# Mutations in a minibinder designed against VexR

The starting design was a helical minibinder of 90 residues that sat against loops and neighbouring helices of VexR, a Shewanella transcriptional repressor of a multidrug and detergent efflux pump. All structures and outcomes described here were computational predictions, not laboratory measurements.

Target sequence: MDSKRDLILRSAEKIIATEGLHNLSMQKLAVDAGVAAGTIYRYFKDKEDLIIKLRKDVLQQIASKLLENIDEGSFDEKFRRLWFNIVELGREQSHANLSFAQYSHLPGVDAPEHQAFEREIFQPLHQLFEQAKGQGVIQPLNNALLFSIAFEPAVAIAKRLRRGHLQCTEHEIQQACELCLQAISVTL

Starting design: GSKEVEALFQKLLAAETEEDQERAKRELQEAMRRMKEAGGVEELKRLVVAMLRLAGAQGKVHAFNAAIQITRELMTKAEIQDIQDMLRSN

Here is the predicted structure of the unmutated complex.
Amino acid sequence: MDSKRDLILRSAEKIIATEGLHNLSMQKLAVDAGVAAGTIYRYFKDKEDLIIKLRKDVLQQIASKLLENIDEGSFDEKFRRLWFNIVELGREQSHANLSFAQYSHLPGVDAPEHQAFEREIFQPLHQLFEQAKGQGVIQPLNNALLFSIAFEPAVAIAKRLRRGHLQCTEHEIQQACELCLQAISVTL
Amino acid sequence: GSKEVEALFQKLLAAETEEDQERAKRELQEAMRRMKEAGGVEELKRLVVAMLRLAGAQGKVHAFNAAIQITRELMTKAEIQDIQDMLRSN
């Protein structure tokens, strides 16, 4: 049961990544996944329902990659690891998986219920920042502001690198990470 | 002493108006200055760390900033470095 659902989701992801969302149909999906069309409708009411479930699945995969190996070290070490994970994820291009950019353009990602799901998935990140504020090492600002200051530059850098609109060394990217960390850090 | 500084910081944390916040900040600063003049520098360092952690945990930006500003005005560079190291220690 779960394996057929996963096969269908992986096929939908591949079709969107290679051909775009407008080229996804339930018939094409059944062919690509190697299942009968009736089997698709047992898991997904229609294309809209499929997209809802796909964006949740893709977000879980993204979060797993971003939060990988974030358990050890000081706040600063965890921050650097996460920051570079964001850059690497944003640089990636694949014919089998949606990029973060492709995910961000899926219908419904801005819907309130999906945003609530996103907050739940990233709860470990929220906890990390609340602990750092309670340790007095970062500014006691709202987490959304801290994330905007610290991590949106990583997203922008990754995009520019992917598009060829930025020529820089790995050292310069490391310096950018330190500037973002410094911007949210407490300095007496 | 340290009980007075702690009580005044609680007053600052609870202050809601800008007027009450500024008054509580001035009282805290005066108490901290007296403590430093009396030779209580090491205890004062520990109190600053505790104040920043408490205000940070409560999201009380005004109290956090007040503790930073008072520390900059009262402490030497070496003492400030000690406080920074204490905040970042395991």

The binder's fourth and fifth helices gathered Ile68, Thr71, Arg72, Ile80, Ile83 and Gln84 around Leu188, the last residue of the target sequence. Arg72 and Gln84 also formed hydrogen bonds to the target backbone at Thr187 and Leu188, respectively.

Binder Arg53, Val61, Phe64 and Leu87 lay along the target segment from Gly134 to Pro140, with Arg53 bonding to the Gln135 backbone. Binder Arg88 formed a salt bridge with target Asp76 and a hydrogen bond to the backbone of target Val137.

## R72F

In the R72F variant, the predicted interaction with the target was greatly weakened. Binder Arg72 had bonded to the target's Thr187 backbone while resting against Leu188. Phenylalanine has no side-chain donor for that bond, which may explain the loss, although the candidate could not be placed reliably on the target.

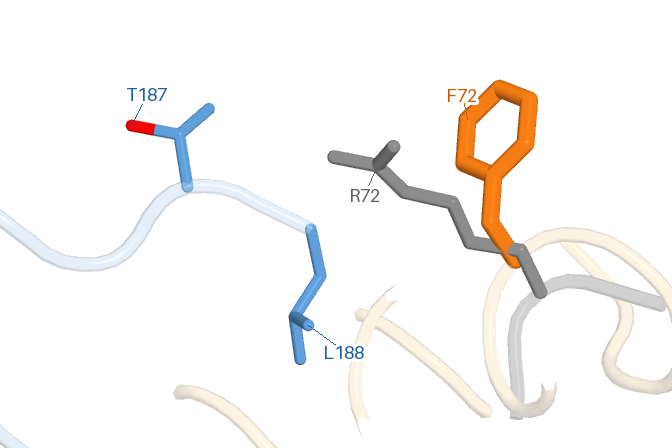
R72F is shown near target Thr187 and Leu188, with the old side chain gray, the new one orange and target residues blue. In every panel, a dashed line is a polar contact in that particular model; a bond that most other predictions lack is treated as absent in the text.

## I80Y

When the binder took on I80Y, its modelled engagement with the target was severely impaired. Ile80, in the fifth helix, had touched target Leu188, and no dependable binding arrangement emerged with tyrosine. A bulky, rigid ring may have fitted poorly beside the end of the target chain.

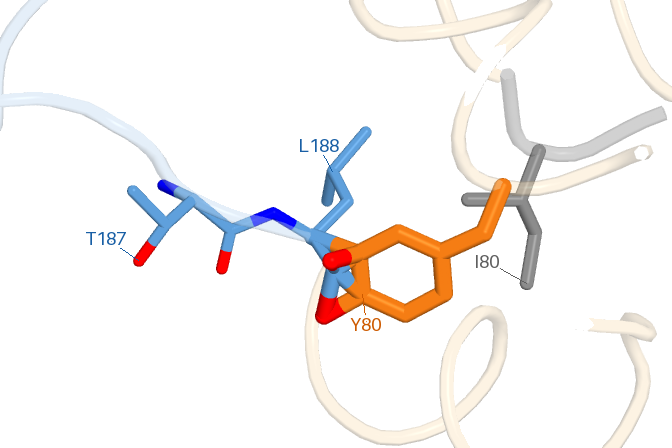
I80Y is shown with target Thr187 and Leu188.

## G59D

With G59D, the predicted association deteriorated. Gly59 lay in a binder loop without any persistent target contact, and the candidate's position was uncertain, so the contacts did not explain the result.

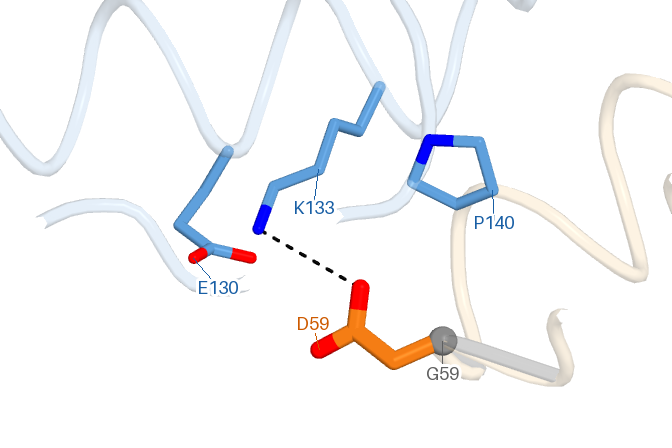
G59D is shown with target Glu130, Lys133 and Pro140.

## R72Y

In the R72Y variant, the computed interaction was much weaker, and no well-defined complex emerged. Tyrosine can donate a hydrogen bond, but it lacks the charge and flexibility that probably suited binder Arg72 to the target backbone at Thr187.

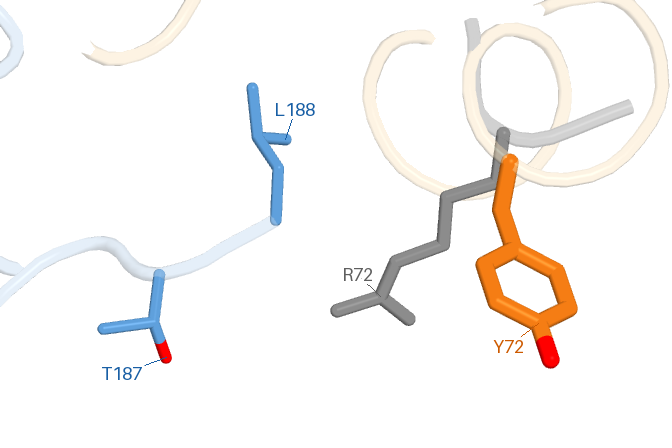
R72Y is shown beside target Thr187 and Leu188.

## T71S+Q84W

With T71S+Q84W in the binder, engagement was predicted to fall sharply. Both original residues had contacted target Leu188, and Gln84 had bonded to its backbone. Serine removed a methyl group, while tryptophan replaced an amide with a large ring system. The new contacts could not be established, nor could either mutation be singled out.

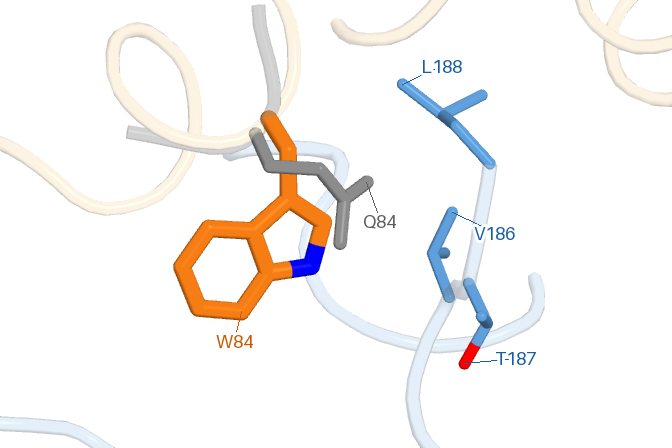
Q84W is shown with target Val186, Thr187 and Leu188.

## L52A

With L52A, the modelled association declined. Leu52, in the binder's third helix, had only grazed target Gly136 and Leu188, yet the alanine candidate had no reliable placement. Leucine may have supported the binder's own helical packing. The starting design remained the baseline.

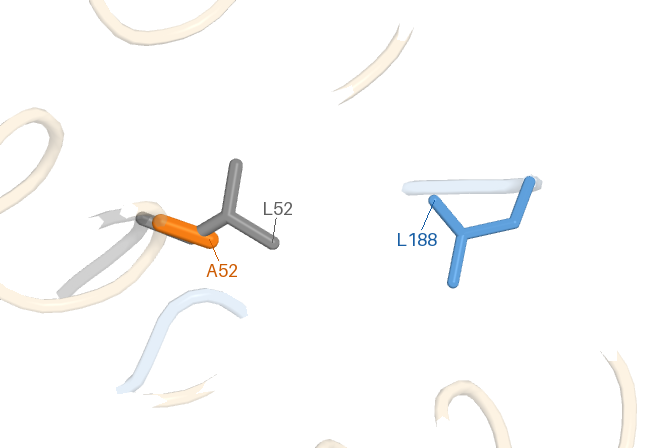
L52A is shown with target Leu188.

## I80R

In the I80R variant, the predicted interaction was strengthened. Arginine kept isoleucine's contact with target Leu188 and added a hydrogen bond to its backbone, while binder Gln84 gained contact with target Thr187. A flexible, positively charged side chain plausibly suited the chain end, where a free carboxylate would carry a negative charge. I80R entered the baseline.

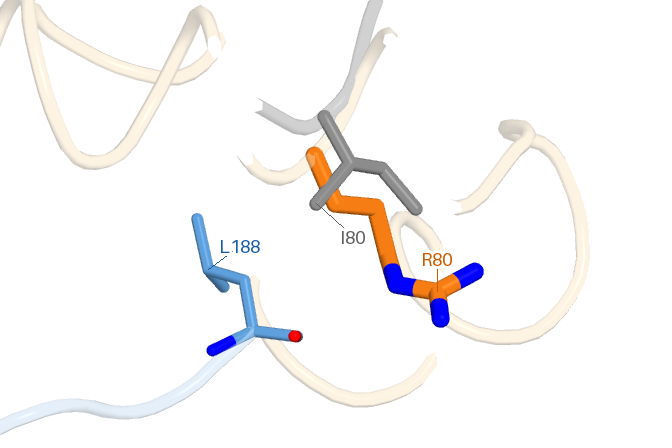
I80R is shown beside target Leu188.

## Q84L

When the binder took on Q84L, its computed engagement was enhanced. Glutamine had touched target Thr187 and Leu188 and bonded to the Leu188 backbone, whereas leucine lay against target Val186 and Leu188. Binder Arg72 gained a further hydrogen bond to target Thr187, and binder Leu52 lost its packing against Leu188. Nonpolar contact, perhaps helped by the new Arg72 bond, apparently outweighed these losses. Q84L was carried forward.

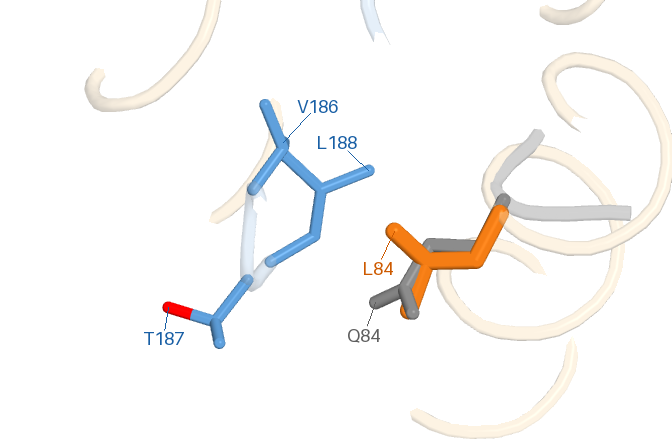
Q84L is shown with target Val186, Thr187 and Leu188.

## F64Y+L84K

With F64Y+L84K, the predicted association deteriorated markedly. Binder Tyr64 retained phenylalanine's contacts with target Pro140 and Val186 and added Gln139. Binder Lys84 still touched target Leu188 but no longer Val186, and binder Arg80 lost its hydrogen bond to the Leu188 backbone. A second positive charge one helical turn away may have disturbed Arg80, although the two mutations were not tested separately.

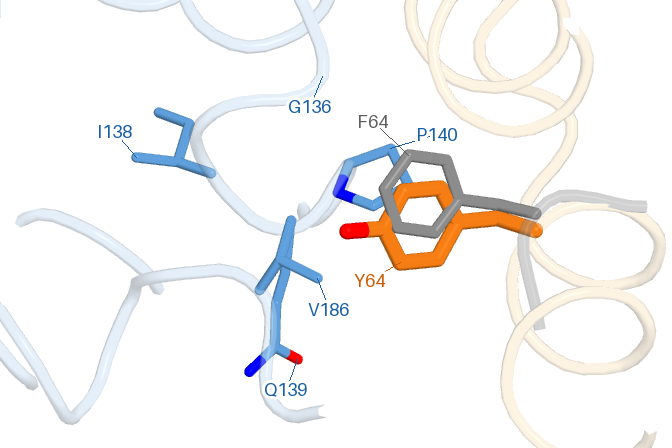
F64Y is shown with target Gly136, Ile138, Gln139, Pro140 and Val186.

## I68V+R88W

In the I68V+R88W variant, the modelled interaction was stronger. The smaller binder Val68 still reached target Leu188. Binder Trp88 gave up arginine's salt bridge with target Asp76 and lay against target Phe75, Asp76 and Val137. Elsewhere in the binder, Phe64 gained contact with target Gln139, and Leu84 lost contact with target Val186.

The broad indole ring may have covered the partly nonpolar patch around Phe75 better than arginine did, but the gain could not be assigned to either mutation alone. Both joined the baseline.

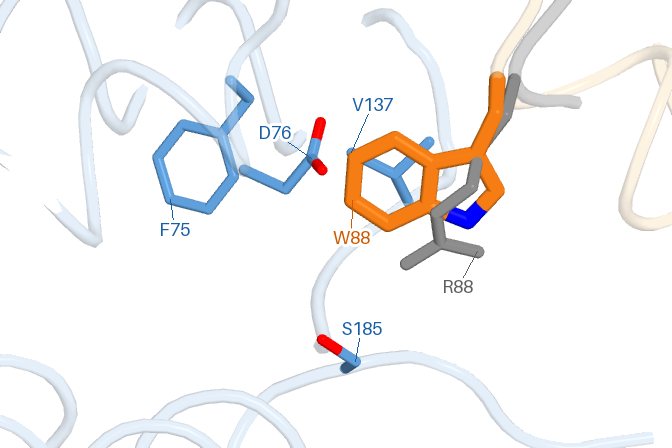
R88W is shown with target Phe75, Asp76, Val137 and Ser185.

## L87T

Once the binder carried L87T, its predicted engagement was impaired. Leucine had rested against target Gly136, whereas the threonine candidate made a backbone hydrogen bond to target Gln135. Binder Phe64 also lost contact with target Gln139. Glycine leaves the main chain open to close packing, and the new bond probably did not compensate for losing leucine's cover there.

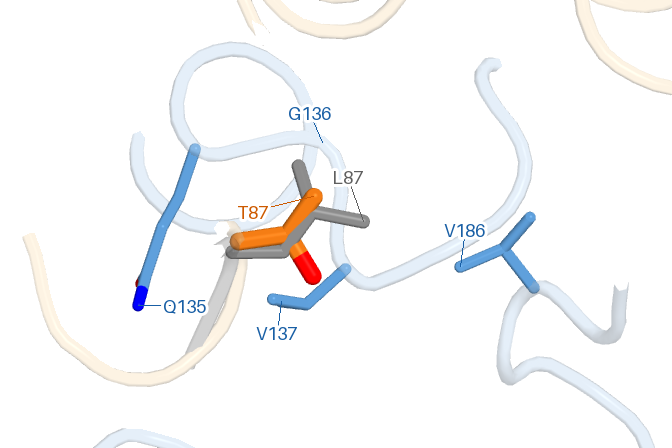
L87T is shown with target Gln135, Gly136, Val137 and Val186.

## V68K

With V68K, the computed association seemed to hold. Lysine kept valine's contact with target Leu188, reached target Val186 and formed a hydrogen bond to target Gln139. The cost of partly burying a flexible, charged side chain may have offset these additions. The baseline kept Val68.

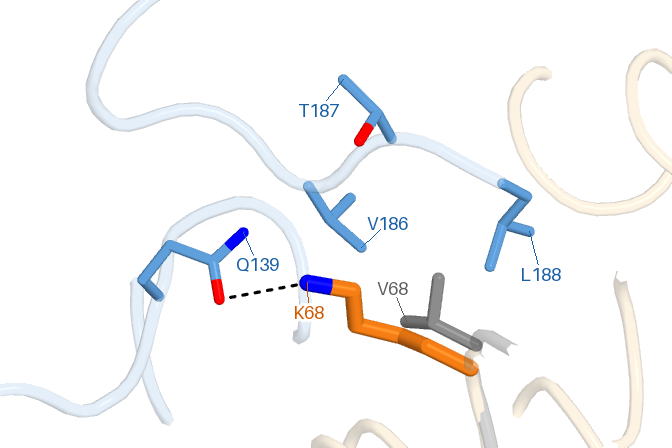
V68K is shown with target Gln139, Val186, Thr187 and Leu188.

## R72W

In the R72W variant, the predicted interaction was greatly weakened, leaving the binding arrangement uncertain. In the baseline, Arg72 had formed hydrogen bonds with target Thr187 and touched Leu188. Tryptophan fared like phenylalanine and tyrosine, suggesting that aromatic bulk could not replace arginine's reach and polar interactions.

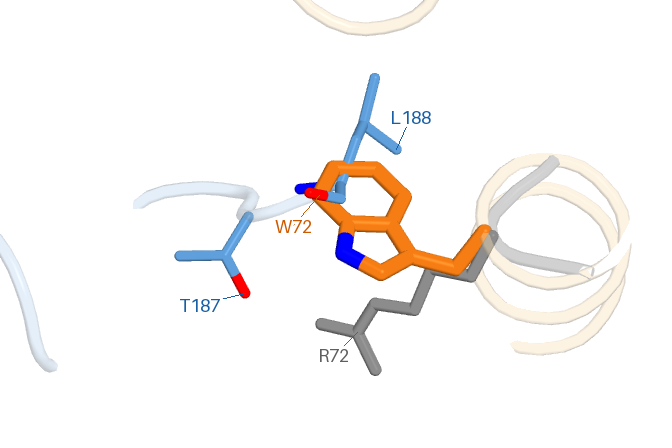
The R72W variant is laid onto the earlier design's pose, beside target Thr187 and Leu188.

## A57D+R80I

When the binder took on A57D+R80I, its modelled engagement was severely impaired. Binder position 57, in the third helix, only brushed target Lys133 and Gly134 with either side chain. Restoring binder Ile80 preserved contact with target Leu188 but removed the hydrogen bond to its backbone. The decline agreed with the earlier benefit of I80R, although Asp57 may also have contributed.

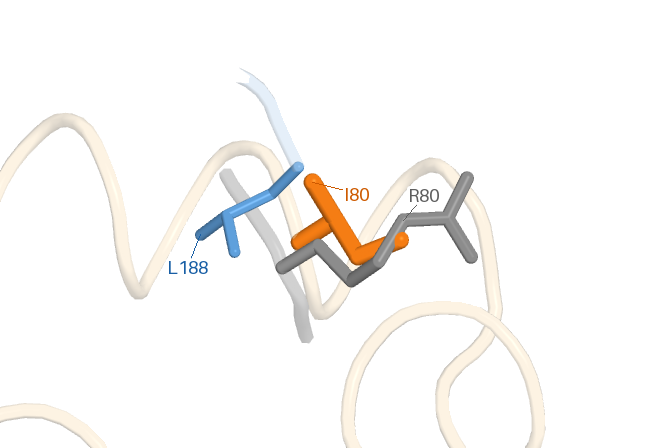
R80I is shown beside target Leu188.

## L52E+L87V

With L52E+L87V, the predicted association deteriorated sharply, and the new contacts could not be resolved. Binder Leu52 had lightly touched target Lys133 and Gly136, while binder Leu87 had covered Gly136. Introducing a charge at one position and shortening the other may each have disrupted packing, but their effects could not be separated.

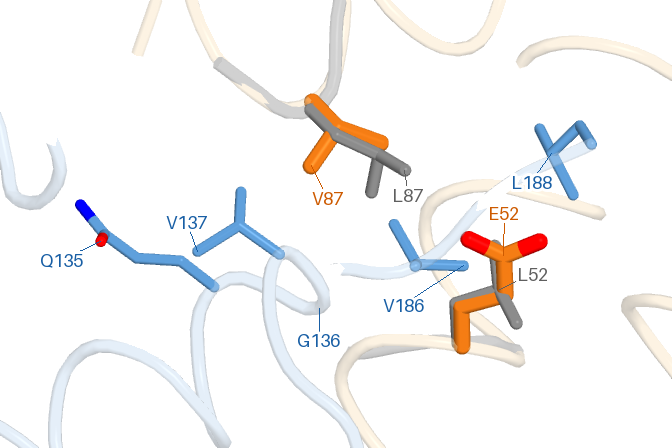
The L52E+L87V variant is laid onto the earlier design's pose, with target Gln135, Gly136, Val137, Val186 and Leu188.

## I68V+I80R+Q84L+R88W

The best design overall carried I68V+I80R+Q84L+R88W. It was predicted to engage VexR far better than the starting design, and its interface was modelled with confidence.

Final design: GSKEVEALFQKLLAAETEEDQERAKRELQEAMRRMKEAGGVEELKRLVVAMLRLAGAQGKVHAFNAAVQITRELMTKAERQDILDMLWSN

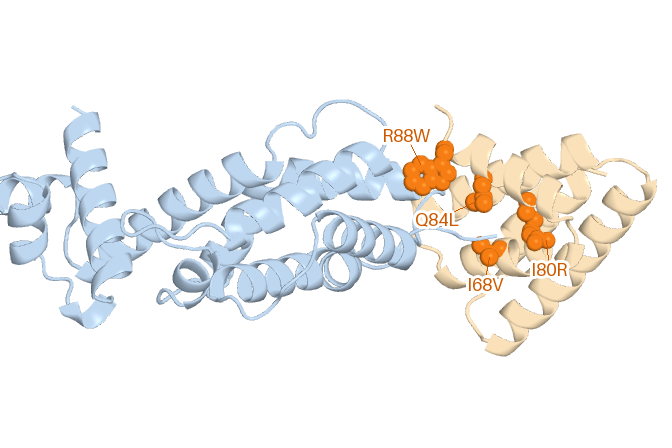
The final complex is shown with the target pale blue, the binder pale orange and the side chains changed by I68V+I80R+Q84L+R88W as orange spheres.

The predictions favored a binder that surrounded target Leu188 with mostly nonpolar side chains and offered hydrogen bonds to the adjoining backbone. Binder Val68, Thr71, Ile83 and Leu84 supplied the packing, and Arg72 and Arg80 supplied the bonds. Position 68 also tolerated lysine, without benefit.

Along the target segment from Gly134 to Leu141, the favored design kept a hydrogen-bonding Arg53 and nonpolar Val61, Phe64 and Leu87, although Arg53 and Val61 were never varied. Binder Trp88 extended the interface to target Phe75, but was assessed only together with I68V.

The predictions disfavored aromatic residues at binder position 72, tyrosine at 80, alanine at 52, threonine at 87 and aspartate in place of Gly59. Tryptophan or lysine at 84, glutamate at 52 and valine at 87 also appeared in candidates with much weaker predicted binding, though always alongside another mutation.